# Reading the interface of a minibinder for a RelE/ParE family toxin

The target is a type II toxin-antitoxin system RelE/ParE family toxin from Geobacteraceae.

Target sequence: MSKEIVFLGDSREKLRDFPDETKICMGHALRTAQEGGKAFNAKPIKGIGGGATVIEICDNHDGNTYRVMYTVKIGSKLYVLHAFQKKSKKGIETPKPEIEIVKIRLKKAKELALEEQI

Starting minibinder, 92 residues: MEFTVERAIKRYVSSPEFRKLAKELKNVELSEFKVVIRDGNVIERGYDDPKSDVKLYALSYSDKDGELRFVKLALVDKKTGDILFEKTFKKN

Here is the predicted structure of the unmutated complex.
């Protein structure tokens, strides 16, 4: 059973601006997640969300790194929380400002899921 | 020469970056990969040697005419899930 996908904030617009190959890879990962699986380039992010799982998709393309964050354990839907190009080449970790955006939008996703159940 | 998943794998495992990370897998060929996910015109394949600390993935995309357009190869750390080396090969 395929979950409905919901893009929060500007995440859809940001994803649409990625290079074509990156969009194809990200689309594959998101479709896999809608079916309950996990693509090779998706992994959980530690330390976010309390009880909710936030998953990060990472694509490296022509020396640039692109990331998409989503969750599938909030209500009946898959929420895409954030999409961005990582500007810093230092380390593998997601920059703190991007993490803060994810936290804010995760709170919004939880609110939307509660509203659905009522 | 024809652009194929086999040739992309050969170029990837022959690269200096690959050898620094996973030289024990330098002879891996397409026939040793298993299809993990079929997603329309996107095919995700994996190769997992139990003796290695990494897993190798190949993601291929063919267009509506069935023509292979790109292959993405990635080495993934088994313990962390981090992508250690990733390269996209594109049809000219």
């Amino acid at each position: 059973m395929s979950k409905e996908i919901v893009f929060l904030g500007d995440s859809r617009e940001k994803l649409r601006d990625f290079p074509d190959e990156t969009k194809i890879c990200m689309g594959h990962a998101l479709r896999t997640a809608q079916e309950g699986g996990k693509a090779f380039n998706a992994k959980p992010i530690k330390g976010i969300g309390g009880g909710a799982t936030v998953i990060e998709i990472c694509d490296n393309h022509d020396g640039n790194t692109y990331r998409v964050m989503y969750t599938v354990k909030i209500g009946s839907k898959l929420y895409v929380l954030h999409a961005f190009q990582k500007k810093s080449k230092k380390g593998i970790e997601t920059p703190k400002p991007e993490i803060e955006i994810v936290k804010i939008r995760l709170k919004k996703a939880k609110e939307l899921a509660l509203e659905e159940q009522i | 020469m024809e652009f194929t998943v086999e040739r992309a794998i050969k170029r990837y495992v022959s690269s200096p970056e690959f050898r620094k990370l996973a030289k024990e897998l330098k002879n891996v060929e397409l026939s040793e990969f298993k299809v993990v996910i079929r997603d329309g015109n996107v095919i995700e394949r994996g190769y997992d040697d139990p003796k290695s600390d990494v897993k190798l993935y190949a993601l291929s995309y063919s267009d509506k005419d069935g023509e292979l357009r790109f292959v993405k190869l990635a080495l993934v750390d088994k313990k962390t899930g981090d992508i250690l080396f990733e390269k996209t090969f594109k049809k000219n």

The site includes a helical stretch of the target carrying E21, I24, C25, H28, R31, T32 and E35, a loop with F40 and N41, and the strand residues K43, D59, N60 and H61. The binder meets it mainly with side chains from five strands. Binder I37, D39, V42, E44 and L59 gather around target H28, while binder E44, Y57, L59 and A74 touch target F40. Binder Y61, F70 and K90 cover the earlier part of the helix, and binder K72 and E86 reach target D59 and N60.

Every binding verdict here is computed from predicted structures, and neither has been measured. Each design mutates the baseline, meaning the best design so far, and is compared with it.

## 1. T88H

T88H is computed to be unfavorable. On the binder's fifth strand, threonine only grazes target N60, whereas histidine makes a hydrogen bond to target E21. Binder I83 also gains contact with target F40. However, binder I37 leaves target H28 and T32, and binder K72 loses its hydrogen bond to the backbone of target N60. These losses may outweigh the gains, and the starting design remains the baseline.

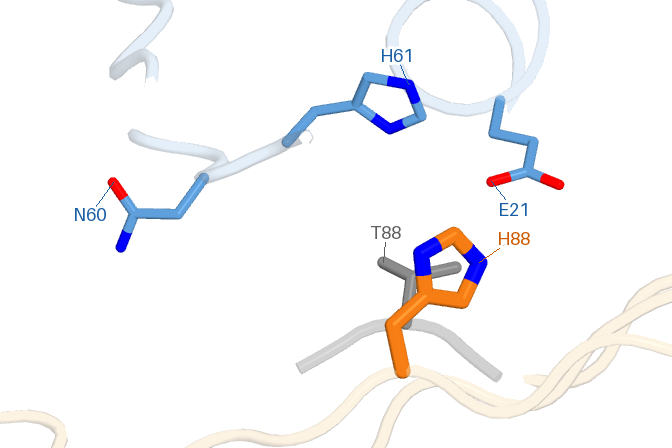
T88H near target E21, N60 and H61, with the old side chain in gray, the new one in orange and target residues in blue. Throughout, dashed lines are the polar contacts of just the one model drawn; only those that persist from model to model count as bonds in the text.

## 2. Y57D/L59Q

The pair Y57D/L59Q is computed to be strongly unfavorable. Both original residues lie on strand 3 against target F40, and L59 also touches target H28. The mutant cannot be placed reliably on the target. Polar side chains probably make a poor surface for a phenyl ring, though the two effects cannot be separated. Neither mutation is kept.

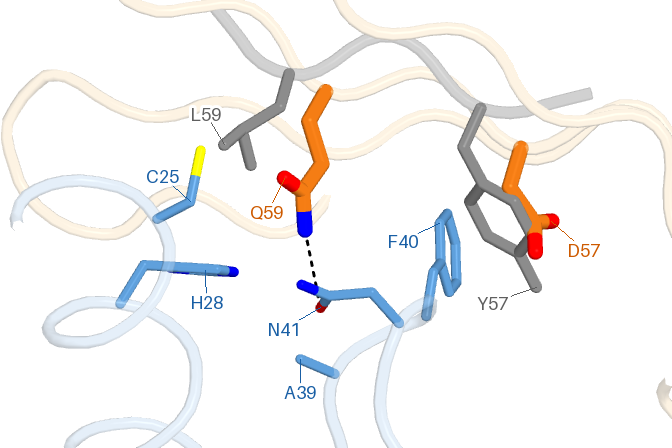
Y57D and L59Q with target C25, H28, A39, F40 and N41.

## 3. E44D/E86I

For E44D/E86I, the computed outcome is unfavorable. On strand 2, binder E44 hydrogen-bonds to target H28 and the backbone of target F40, and also rests against F40. Aspartate, one carbon shorter, keeps only the H28 bond, suggesting that reach matters.

On strand 5, isoleucine removes a negative charge close to target D59, but trades the hydrogen bonds to target N60 for simple packing. Other contacts shift too, and either mutation could be responsible. Both are dropped.

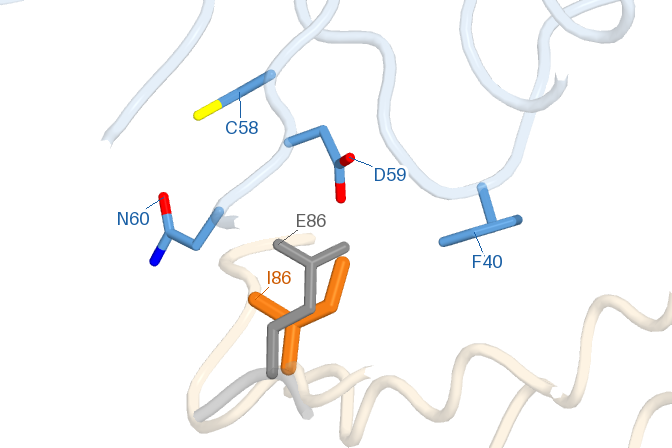
E86I beside target F40, C58, D59 and N60.

## 4. Y57F

Y57F is computed to be neutral. Either ring at this strand 3 position lies against target F40, so the tyrosine hydroxyl appears to contribute little. The baseline keeps Y57.

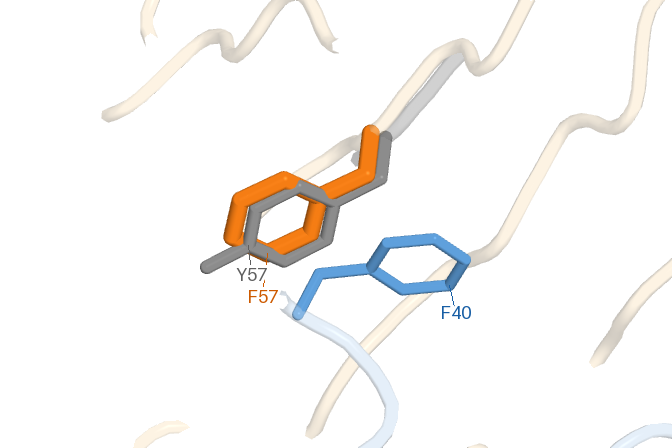
Y57F next to target F40.

## 5. F70A

The computation finds F70A strongly unfavorable. From strand 4, phenylalanine covers target E21, I24 and C25. Alanine makes no lasting contact, and binder K72 also loses touch with target C25. A methyl group probably leaves too much of this helix surface uncovered. F70 stays.

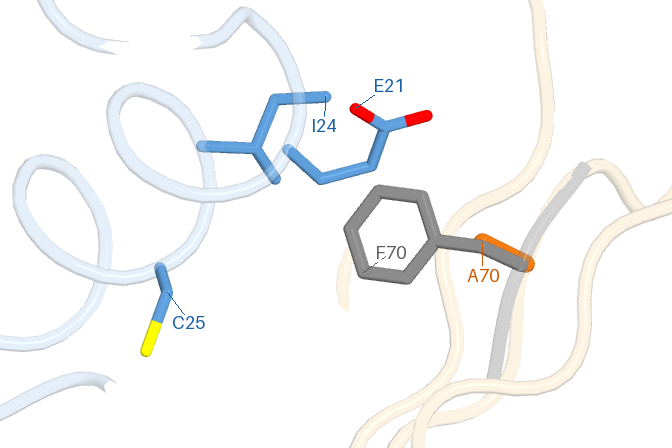
F70A facing target E21, I24 and C25.

## 6. V42L

V42L comes out as unfavorable in the computation. Valine on strand 2 touches target H28, and leucine keeps that contact while adding target I24. Binder I37 meanwhile loses contact with target T32. The extra bulk may disturb the fit, but the contacts do not clearly explain the result. The baseline is unchanged.

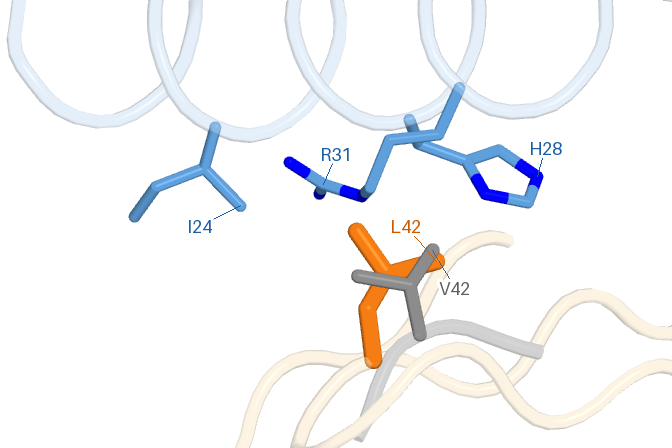
V42L with target I24, H28 and R31.

## 7. F70K

F70K is computed to be highly unfavorable. With the ring that covers target E21, I24 and C25 gone, the prediction finds no dependable arrangement of the complex. Lysine could in principle pair with E21, but a flexible, charged side chain probably suits the nonpolar I24 and C25 poorly. The mutation is discarded.

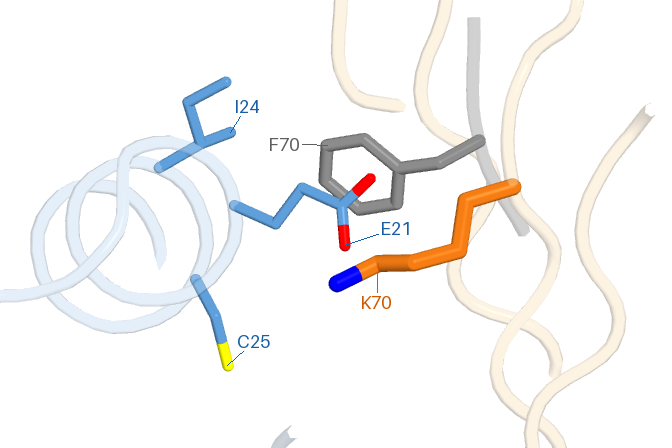
F70K near target E21, I24 and C25.

## 8. F70M

The computed effect of F70M is unfavorable. Methionine retains the contacts with target E21 and I24, though not C25. It costs less than alanine or lysine, which suggests that hydrophobic bulk does part of the job and a broad, rigid ring does it better. Phenylalanine remains.

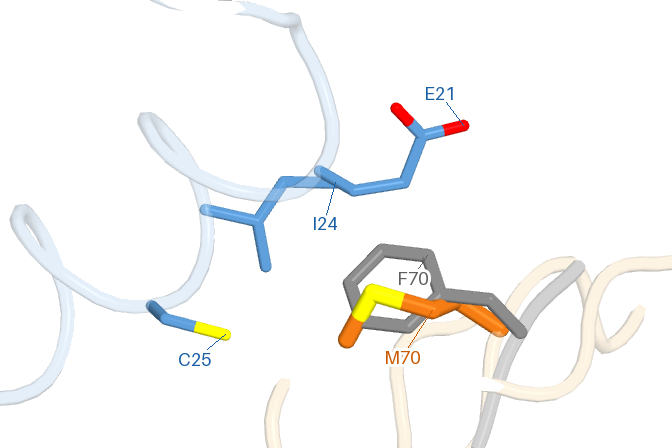
F70M alongside target E21, I24 and C25.

## 9. V42L/K72Q

Together, V42L/K72Q are computed to be strongly unfavorable. Binder K72, on strand 4, touches target C25, forms a salt bridge with target D59 and hydrogen-bonds to the backbone of target N60. Glutamine offers only a hydrogen bond to D59. Binder L42 now touches target I24 instead of H28.

Because V42L alone costs less, K72Q seems to add to the damage, plausibly by removing the positive charge opposite D59. Neither is carried forward.

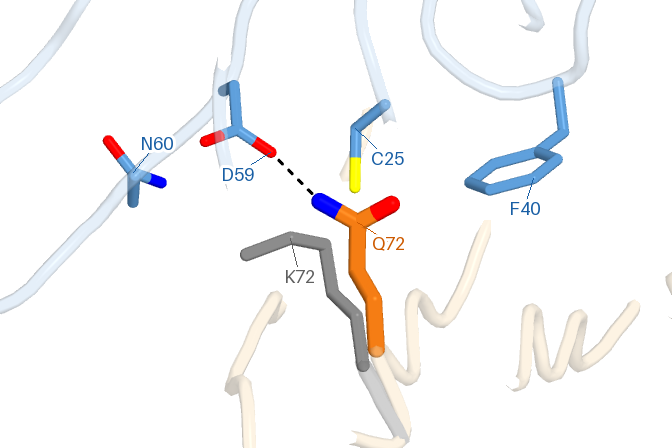
K72Q among target C25, F40, D59 and N60.

## 10. E44L/K90V

E44L/K90V yields an unfavorable computed result. Leucine at binder position 44 still touches target F40 but cannot hydrogen-bond to its backbone or to target H28. Valine on strand 5 likewise stays against target E21 without lysine's salt bridge. Binder I37, L59 and F70 also lose some packing. Nonpolar contact apparently fails to replace the polar interactions, although each mutation's share is unknown. Both are set aside.

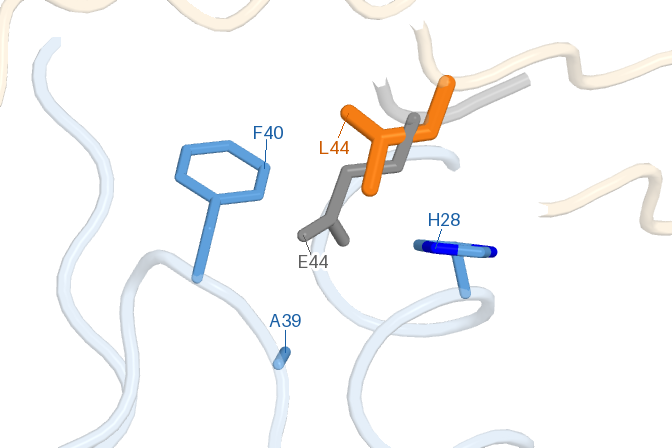
E44L beside target H28, A39 and F40.

## 11. I37K

I37K is computed to make little difference. Like isoleucine, lysine on strand 1 lies against target H28 and T32, and it adds a salt bridge to target E35. The cost of ordering the lysine and drawing the charges out of water may offset that pairing. The baseline retains I37.

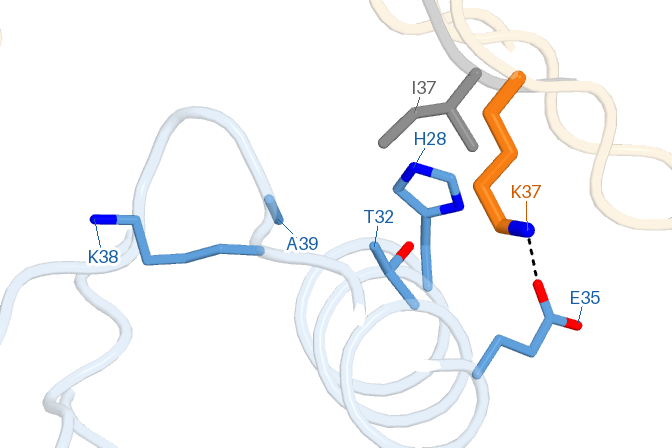
I37K with target H28, T32, E35, K38 and A39.

## 12. K90Y

With K90Y, the computed outcome is essentially unchanged. Tyrosine stays against target E21 and replaces the salt bridge with a hydrogen bond, while binder D39 loses its hydrogen bond to target H28. A positive charge therefore seems optional at binder position 90, but K90 stays.

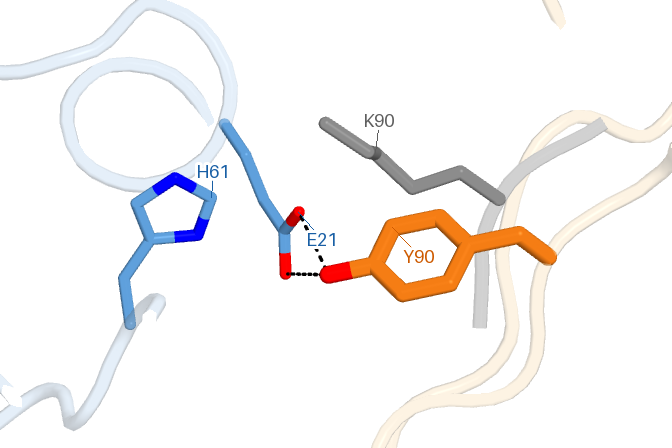
K90Y near target E21 and H61.

## 13. D39H

D39H is computed to be favorable. Aspartate on strand 1 touches target H28 and R31, with a hydrogen bond to the former and a salt bridge to the latter. Histidine gives up the salt bridge but keeps the rest, extends its packing to target T32 and E35, and hydrogen-bonds to E35. Its polar ring probably helps by covering more of the helix without bringing a negative charge toward E35. This design becomes the baseline.

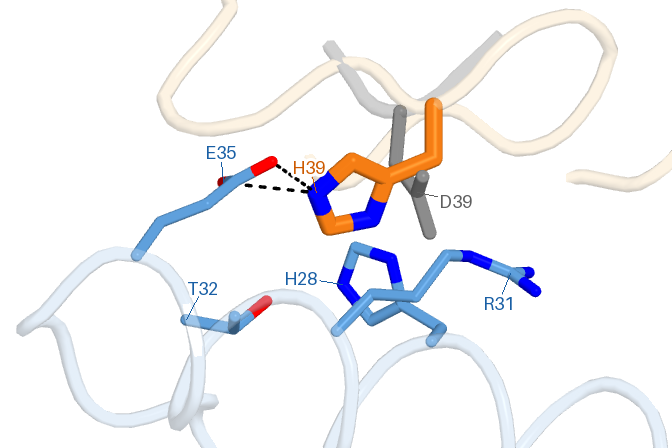
D39H facing target H28, R31, T32 and E35.

## 14. I37A

On the new baseline, I37A is computed to be neutral. Alanine only brushes target H28 and T32, which isoleucine contacts fully. Elsewhere, binder E44 gains packing with target H28 and binder I83 with target F40, while binder K72 loses target C25. With H39 on the same stretch of helix, the binder may have little need for bulk at position 37. The mutation is not adopted.

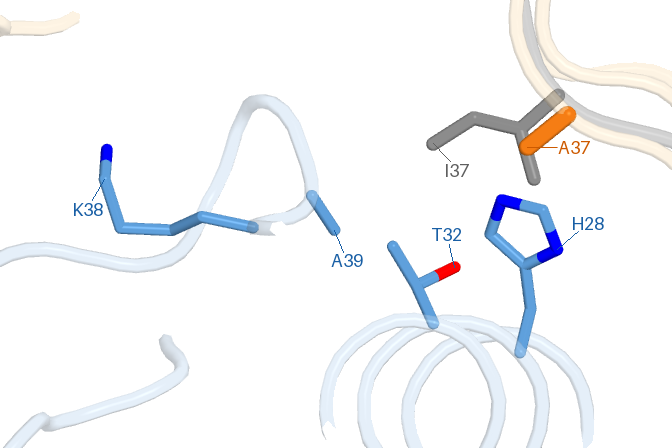
I37A with target H28, T32, K38 and A39.

## 15. F70W/E86D

The computation finds F70W/E86D favorable. Tryptophan keeps an aromatic surface against target E21 and I24, though it lacks phenylalanine's contact with target C25. That missing contact alone is thus unlikely to explain the F70M result.

At binder position 86, aspartate still hydrogen-bonds to target N60, now packs against it too, and no longer sits close to the negative charge of target D59. The gain could come from the larger ring, reduced repulsion or both. Both mutations join D39H in the baseline.

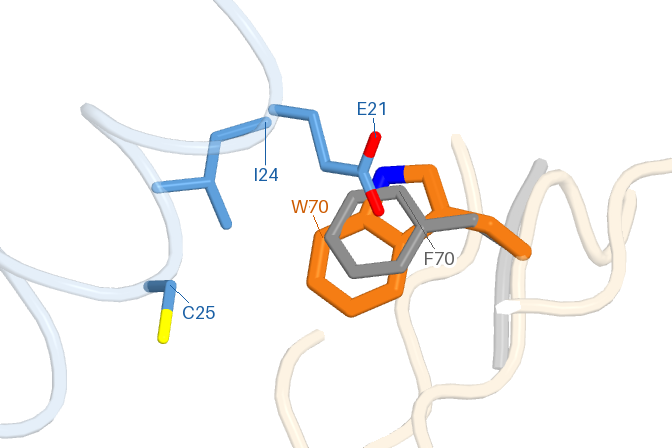
F70W alongside target E21, I24 and C25.

## 16. H39Y/K72R

H39Y/K72R is computed to be unfavorable by a wide margin. Where binder H39 spans target H28, R31, T32 and E35, tyrosine touches only R31 and loses the hydrogen bonds. In this baseline, binder K72 forms salt bridges with target E21 and D59 and touches target C25. Arginine keeps only the D59 pairing, adding a hydrogen bond to target H61. Binder E44 also loses its bond to the backbone of target F40. Either larger side chain may fit poorly, and neither is kept.

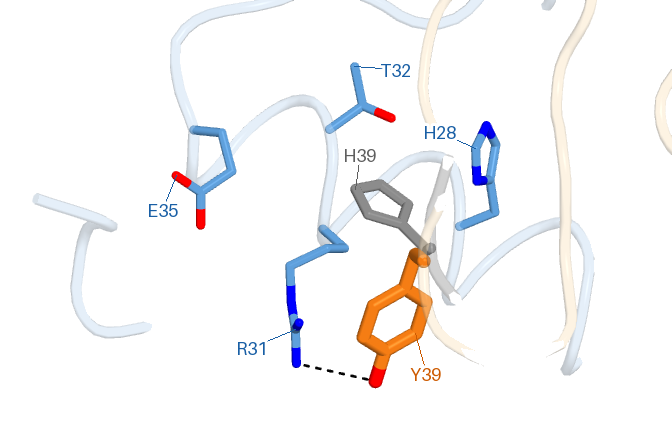
H39Y facing target H28, R31, T32 and E35.

## The resulting design

The best design overall is D39H/F70W/E86D. It is computed to be favorable relative to the start, and its interface is predicted with confidence.

Final sequence: MEFTVERAIKRYVSSPEFRKLAKELKNVELSEFKVVIRHGNVIERGYDDPKSDVKLYALSYSDKDGELRWVKLALVDKKTGDILFDKTFKKN

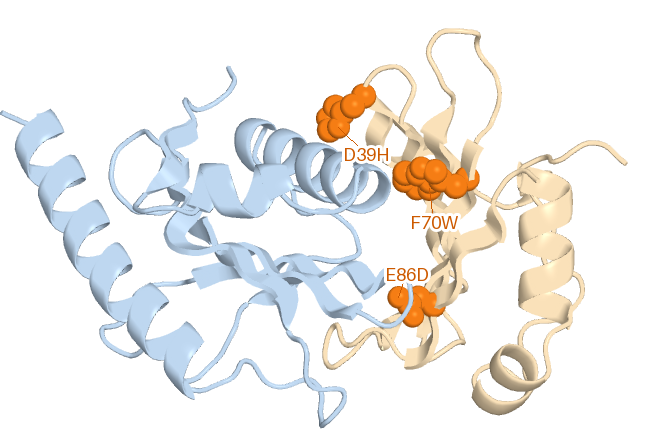
The final complex, with the target in pale blue, the binder in pale orange and the mutated side chains H39, W70 and D86 as orange spheres.

## What this target wants from a binder

The predictions favor an aromatic ring at binder position 70, over target E21 and I24. Methionine is a poorer substitute, and alanine and lysine are far poorer. Around target F40, they favor tyrosine or phenylalanine at binder position 57 with leucine at 59, and disfavor making both polar.

The preferred polar residues are histidine at binder position 39, reaching from target H28 to E35, glutamate at 44, linking target H28 to the F40 backbone, lysine at 72, paired with target D59, and aspartate at 86, against target N60. Only the histidine has support from a single mutation. The others, like tryptophan at 70, are inferred from paired changes.

Binder positions 37 and 90 tolerate some variety, whereas leucine at 42 and histidine at 88 are best avoided, as is tyrosine at 39 combined with arginine at 72. An added contact alone does not ensure better predicted binding, so judge each one alongside what happens to the rest of the interface.